User: A loop phenylalanine stands out among the many charged residues at this site on Algoriphagus 5-formyltetrahydrofolate cyclo-ligase. Here are the enzyme and an 86-residue minibinder.

Target: MSPSKSELRAIFRKKRTDLSRNDIEVLSQQINLQVQVFCKQHPELSHFHIFLPIERLREVNTHYIMEYLFSEGKNIYASRINRETDEMETILLEPSMSFKLDDFGIPIPQSSQIADDELLQVVFVPLLAVDLKGNRIGYGKGYYDRFLAKIDPDVLKIGLSFFEPVKEIPEEDFDIKCDYCITPNNIINFSH

Starting binder: GVTEKEFGDGLFAIIQSIKMVGSMVMTEEQKREFEKMVADFFKALPKIKNLDERYELLKSMYKKLDEIEAELERLRKEAEAKEKKQ

How do they meet?

Advisor: Binder helices 1 and 3 share that phenylalanine, target F104, and also face target arginines R13, R21, R56 and R58. All structures and binding effects here come from computation, not experiment.

User: How does M20→F stack up against the starting binder?

Advisor: Far behind it in predicted binding. On helix 1, M20 nestles against target R13, L57 and R58. The ring trades R58 for R16, and binder Q16 and S23 lose hydrogen bonds to target R13 and T17. The stiffer side chain may unsettle its neighbours in this design.

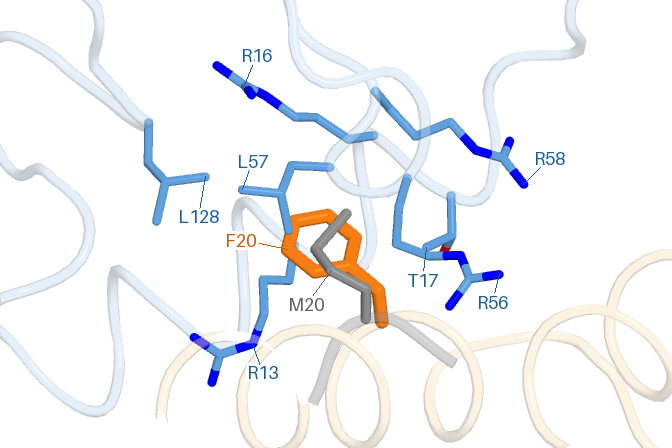
M20→F near target R13, R16, L57 and R58, with the old side chain gray, the new orange and target residues blue. Here and below, any dashes link polar atoms that lie close in one sampled model; only those that persist from model to model count as bonds in the text.

User: How does K5→E + I14→F + K59→H alter recognition of the target?

Advisor: Predicted recognition worsens sharply, with no reliable placement of the binder. Originally, K5 grazes target D86, while I14 and K59 flank target F104 from helices 1 and 3. Charge repulsion or crowding could be responsible.

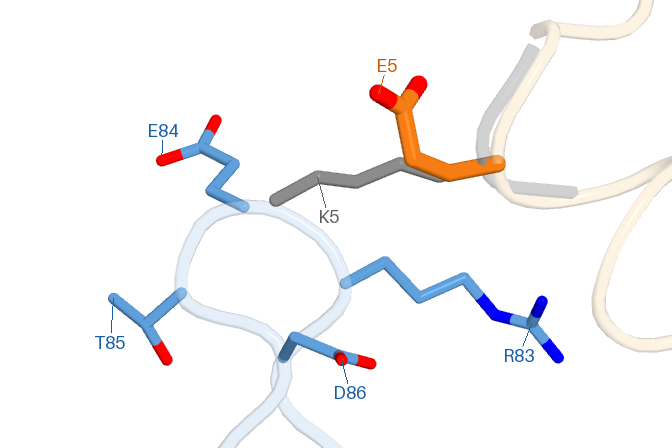
K5→E overlaid on the earlier pose, near target R83 and D86.

User: Before I order K5→F + S17→A + V21→I, does it hurt binding?

Advisor: Yes, predicted binding suffers badly, and the docking is uncertain. All three lie on helix 1. Alanine cannot make S17's hydrogen bond to target R56, but the other substitutions, at previously marginal contacts, could also contribute.

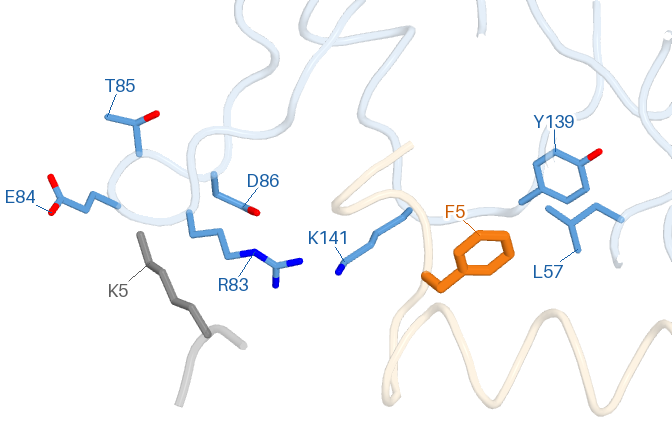
K5→F overlaid on the earlier pose, near target R83 and D86.

User: Does S17→N + A39→K + R54→K make a weaker binder?

Advisor: Yes, much weaker in the prediction, with no dependable pose. Only S17 has a steady target partner beforehand, R56. Asparagine may fit poorly there, or the substitutions on helices 2 and 3 may disturb the binder itself.

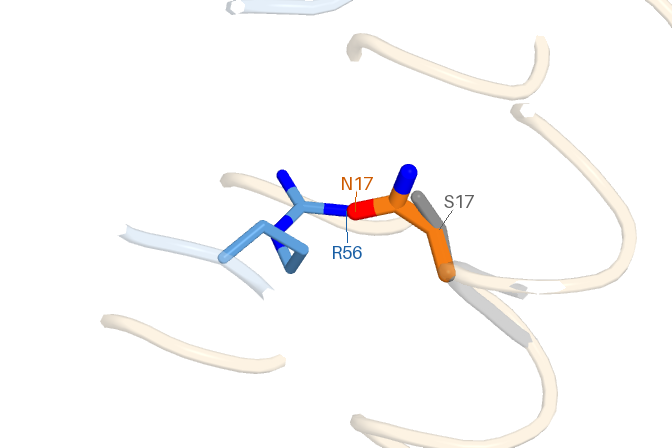
S17→N overlaid on the earlier pose, beside target R56.

User: Where does A13→M + Y55→L + Y62→E stand?

Advisor: Far behind in predicted binding, without a trustworthy pose. All three original residues touch target F104, and the helix 3 tyrosines hydrogen-bond to target D103 and the F104 backbone. Removing both rings while enlarging the alanine plausibly spoils that cradle.

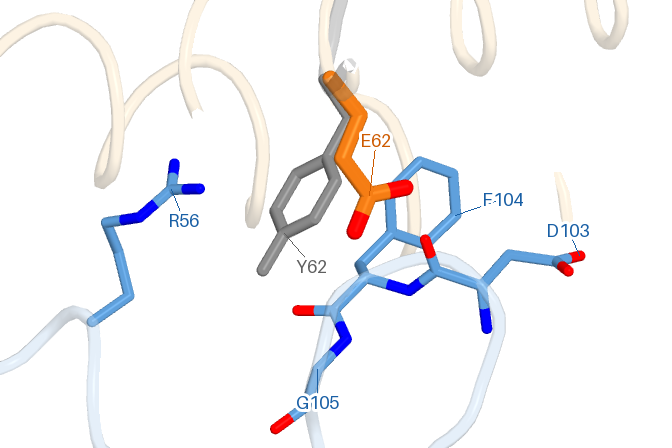
Y62→E overlaid on the earlier pose, near target R56, D103 and F104.

User: What does Q16→E do to recognition?

Advisor: Predicted recognition improves, making this design the current lead. On helix 1, a hydrogen bond to target R13 becomes a salt bridge. Glutamate has much the same shape as glutamine, so the added charge is the likely benefit.

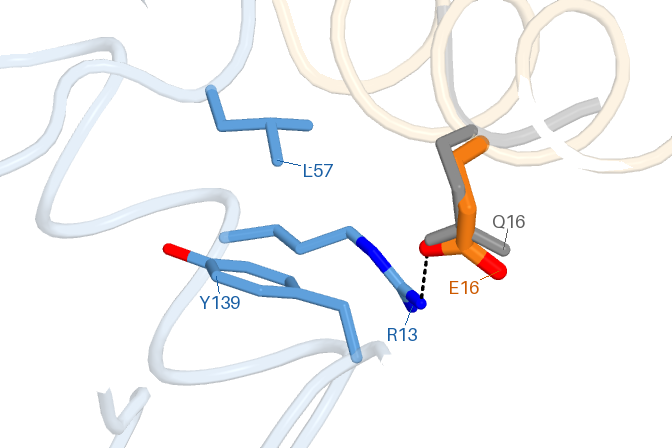
Q16→E near target R13, L57 and Y139.

User: Would adding M20→R + Y62→F + E73→T hurt binding?

Advisor: Yes, predicted binding falls steeply. The binder adopts another pose, where none of these positions holds a steady contact. Arginine brings positive charge toward target R13 and R58, phenylalanine lacks Y62's hydroxyl, and threonine cannot replace E73's salt bridge to target R58. Any of these might drive the shift.

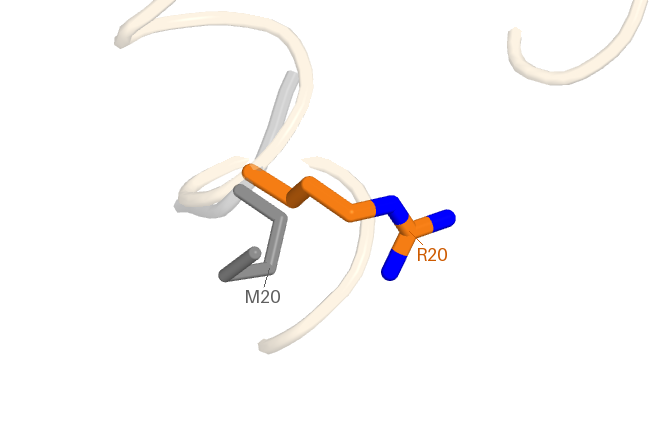
M20→R with the old binder overlaid on the variant's pose and no target residue close enough to draw.

User: Is the binder weaker with F12→H + M26→R + E69→D?

Advisor: It is predicted to be stronger, and becomes the current lead, retaining E16. H12 keeps contact with target K141 but leaves Y139, which binder E16 now touches. In the binder's loop, R26 forms a new salt bridge to target D18, despite nearby target K14. On helix 3, the shorter D69 still pairs with target R21, R56 and R58 and now rests against R56. These gains apparently outweigh losses such as the S17 hydrogen bond and E73 salt bridge, though no single substitution can take the credit.

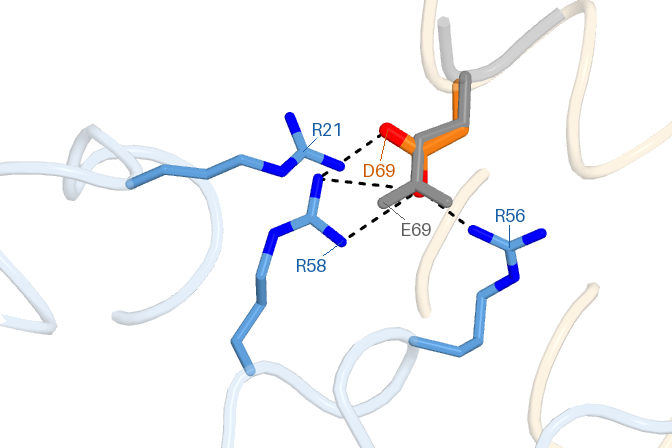
E69→D among target R21, R56 and R58.

User: How does H12→F + S17→Y + K19→G compare with the current lead?

Advisor: It trails in predicted binding. The two helix 1 rings still meet target K141 and R56, respectively, but binder D66 and D69 lose their salt bridges to R56. Glycine gives up most of K19's packing on target R13 and may also loosen the helix.

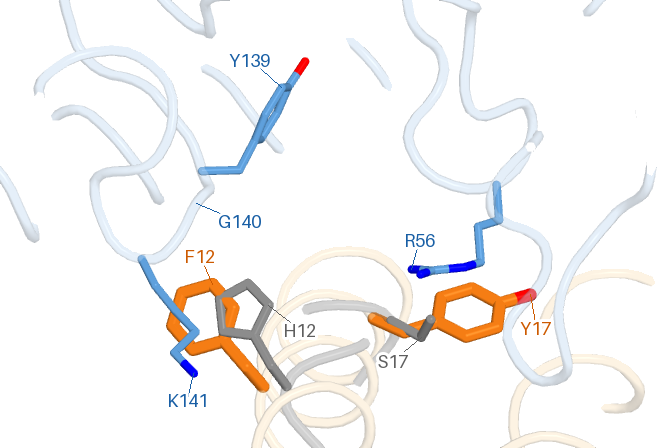
H12→F + S17→Y near target R56, G140 and K141.

User: How does M20→F affect recognition by the current lead?

Advisor: Predicted recognition is essentially unchanged, so methionine stays. The ring again swaps target R58 for R16, but also reaches Y139, and the neighbouring bonds survive. Its earlier cost apparently depends on the surrounding binder sequence.

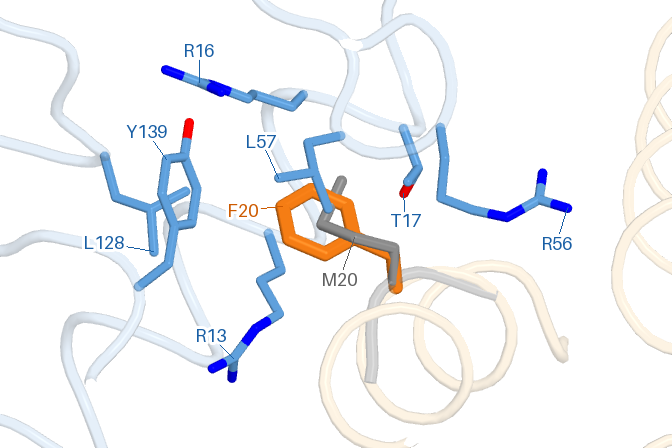
M20→F near target R13, R16, L57 and Y139.

User: Does D9→N + E16→Y + R26→Q cost any binding?

Advisor: Yes, predicted binding suffers. N9 gains hydrogen bonds to target K141 and Y143, and Y16 to the backbone of target Y139 and K141. However, the salt bridges to target R13 and D18 disappear, and the neutral bonds seem not to compensate.

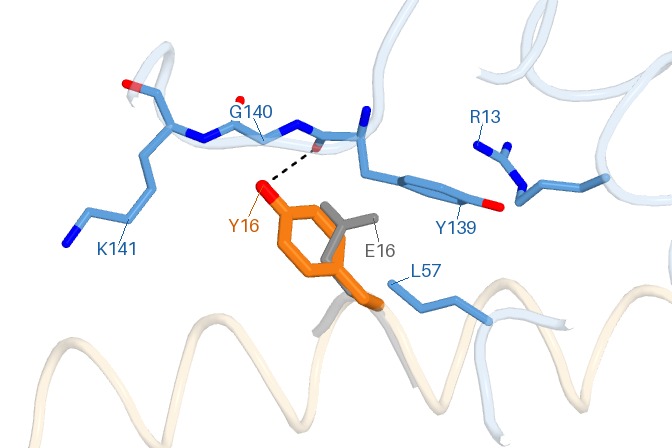
E16→Y near target R13, Y139 and K141.

User: Does D69→N alone weaken the binder?

Advisor: Yes, the modelled binder is far weaker. Salt bridges to target R21, R56 and R58 give way to a hydrogen bond with R58, and binder D66 also loses R56. Asparagine is about the size of aspartate, so charge is probably what matters.

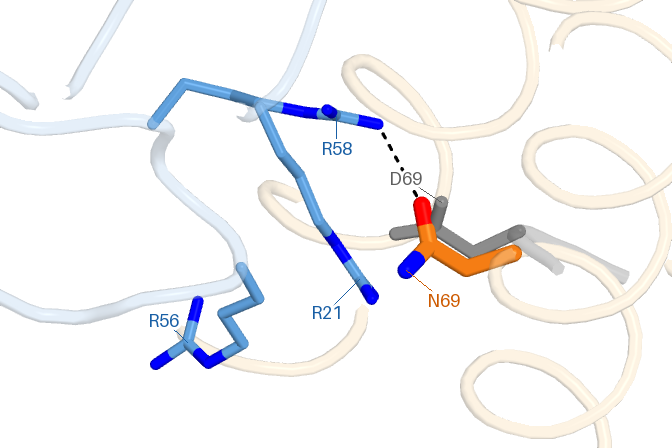
D69→N among target R21, R56 and R58.

User: How does H12→E + Y55→L + D69→Y measure up?

Advisor: Far behind the current lead in predicted binding, with no credible pose. Glutamate might suit target K141, but leucine cannot hydrogen-bond to target D103, and tyrosine removes the charge facing the arginines. That last loss could suffice, judging by D69→N.

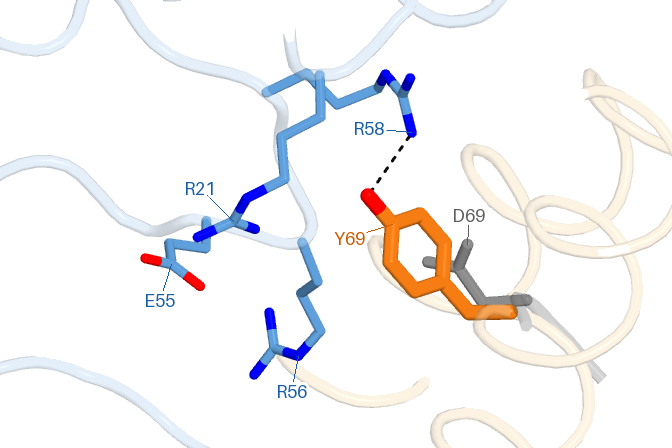
D69→Y near target R21, R56 and R58.

User: How does recognition respond to K5→F + D69→L + R76→Q?

Advisor: It worsens greatly in the prediction. F5 adds packing on target I81, and position 76 remains peripheral, but L69 only brushes target R56, and binder D66 loses its salt bridge there. Leaving the arginines without these partners is the likeliest cause.

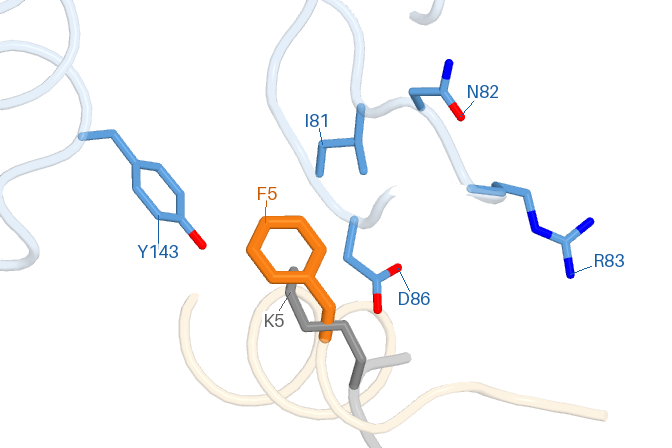
K5→F near target I81, R83 and D86.

User: Before I order R26→K + Y55→L + Y62→E, is binding harmed?

Advisor: Yes, severely in the prediction, and no convincing pose emerges. Lysine preserves the positive charge facing target D18, so suspicion falls on losing both tyrosines around target F104, although neither is replaced alone.

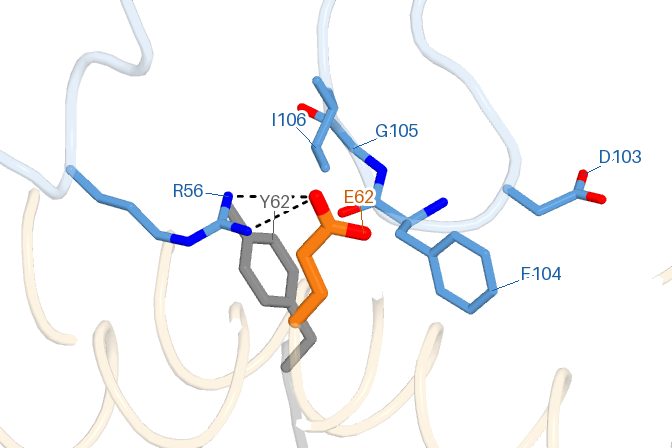
Y62→E overlaid on the earlier pose, near target D103 and F104.

User: Does S17→Y by itself make a weaker binder?

Advisor: No, predicted binding is about equivalent, so serine stays. Tyrosine also leans on target R56, while binder D66 loses its salt bridge and Y62 its hydrogen bond. The contacts do not explain why this costs so little. The result does suggest that H12→F or K19→G contributes to the earlier combination's decline.

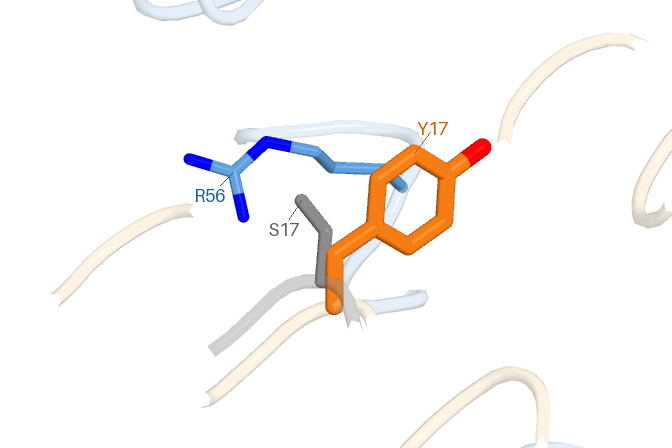
S17→Y beside target R56.

User: Which design comes out best, and what does this target want?

Advisor: The best carries F12→H + Q16→E + M26→R + E69→D. Its predicted binding is far better than the start's, with a confidently modelled interface.

Final binder: GVTEKEFGDGLHAIIESIKMVGSMVRTEEQKREFEKMVADFFKALPKIKNLDERYELLKSMYKKLDEIDAELERLRKEAEAKEKKQ

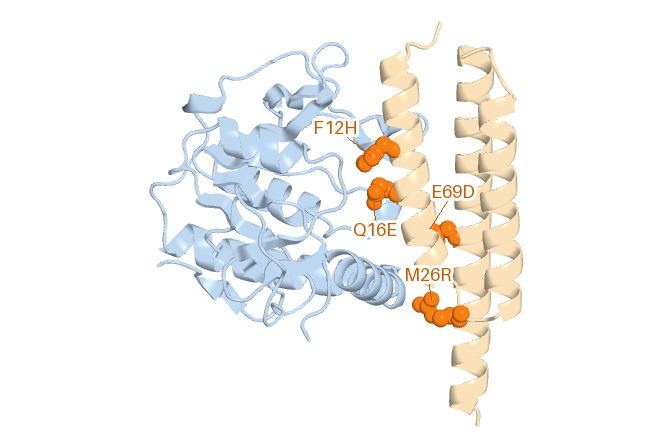
The final complex, with the target pale blue, the binder pale orange and side chains differing from the start as orange spheres.

Advisor: The predictions favor acidic side chains facing the target's arginines: glutamate at binder position 16 for R13, and a carboxylate at 69 for R21, R56 and R58. These have the clearest support from single substitutions. They also favor keeping binder A13, I14, Y55, L58, K59 and Y62 around target F104, with both tyrosines free to hydrogen-bond, though that evidence comes from combined substitutions. Binder H12 against target K141 and R26 opposite target D18 belong to a favorable combination, with their individual worth unknown.

Methionine is the safer choice at binder position 20, and position 17 accepts serine or tyrosine in the best design. The predictions argue against neutralising position 69, removing both tyrosines, or trading salt bridges for neutral hydrogen bonds.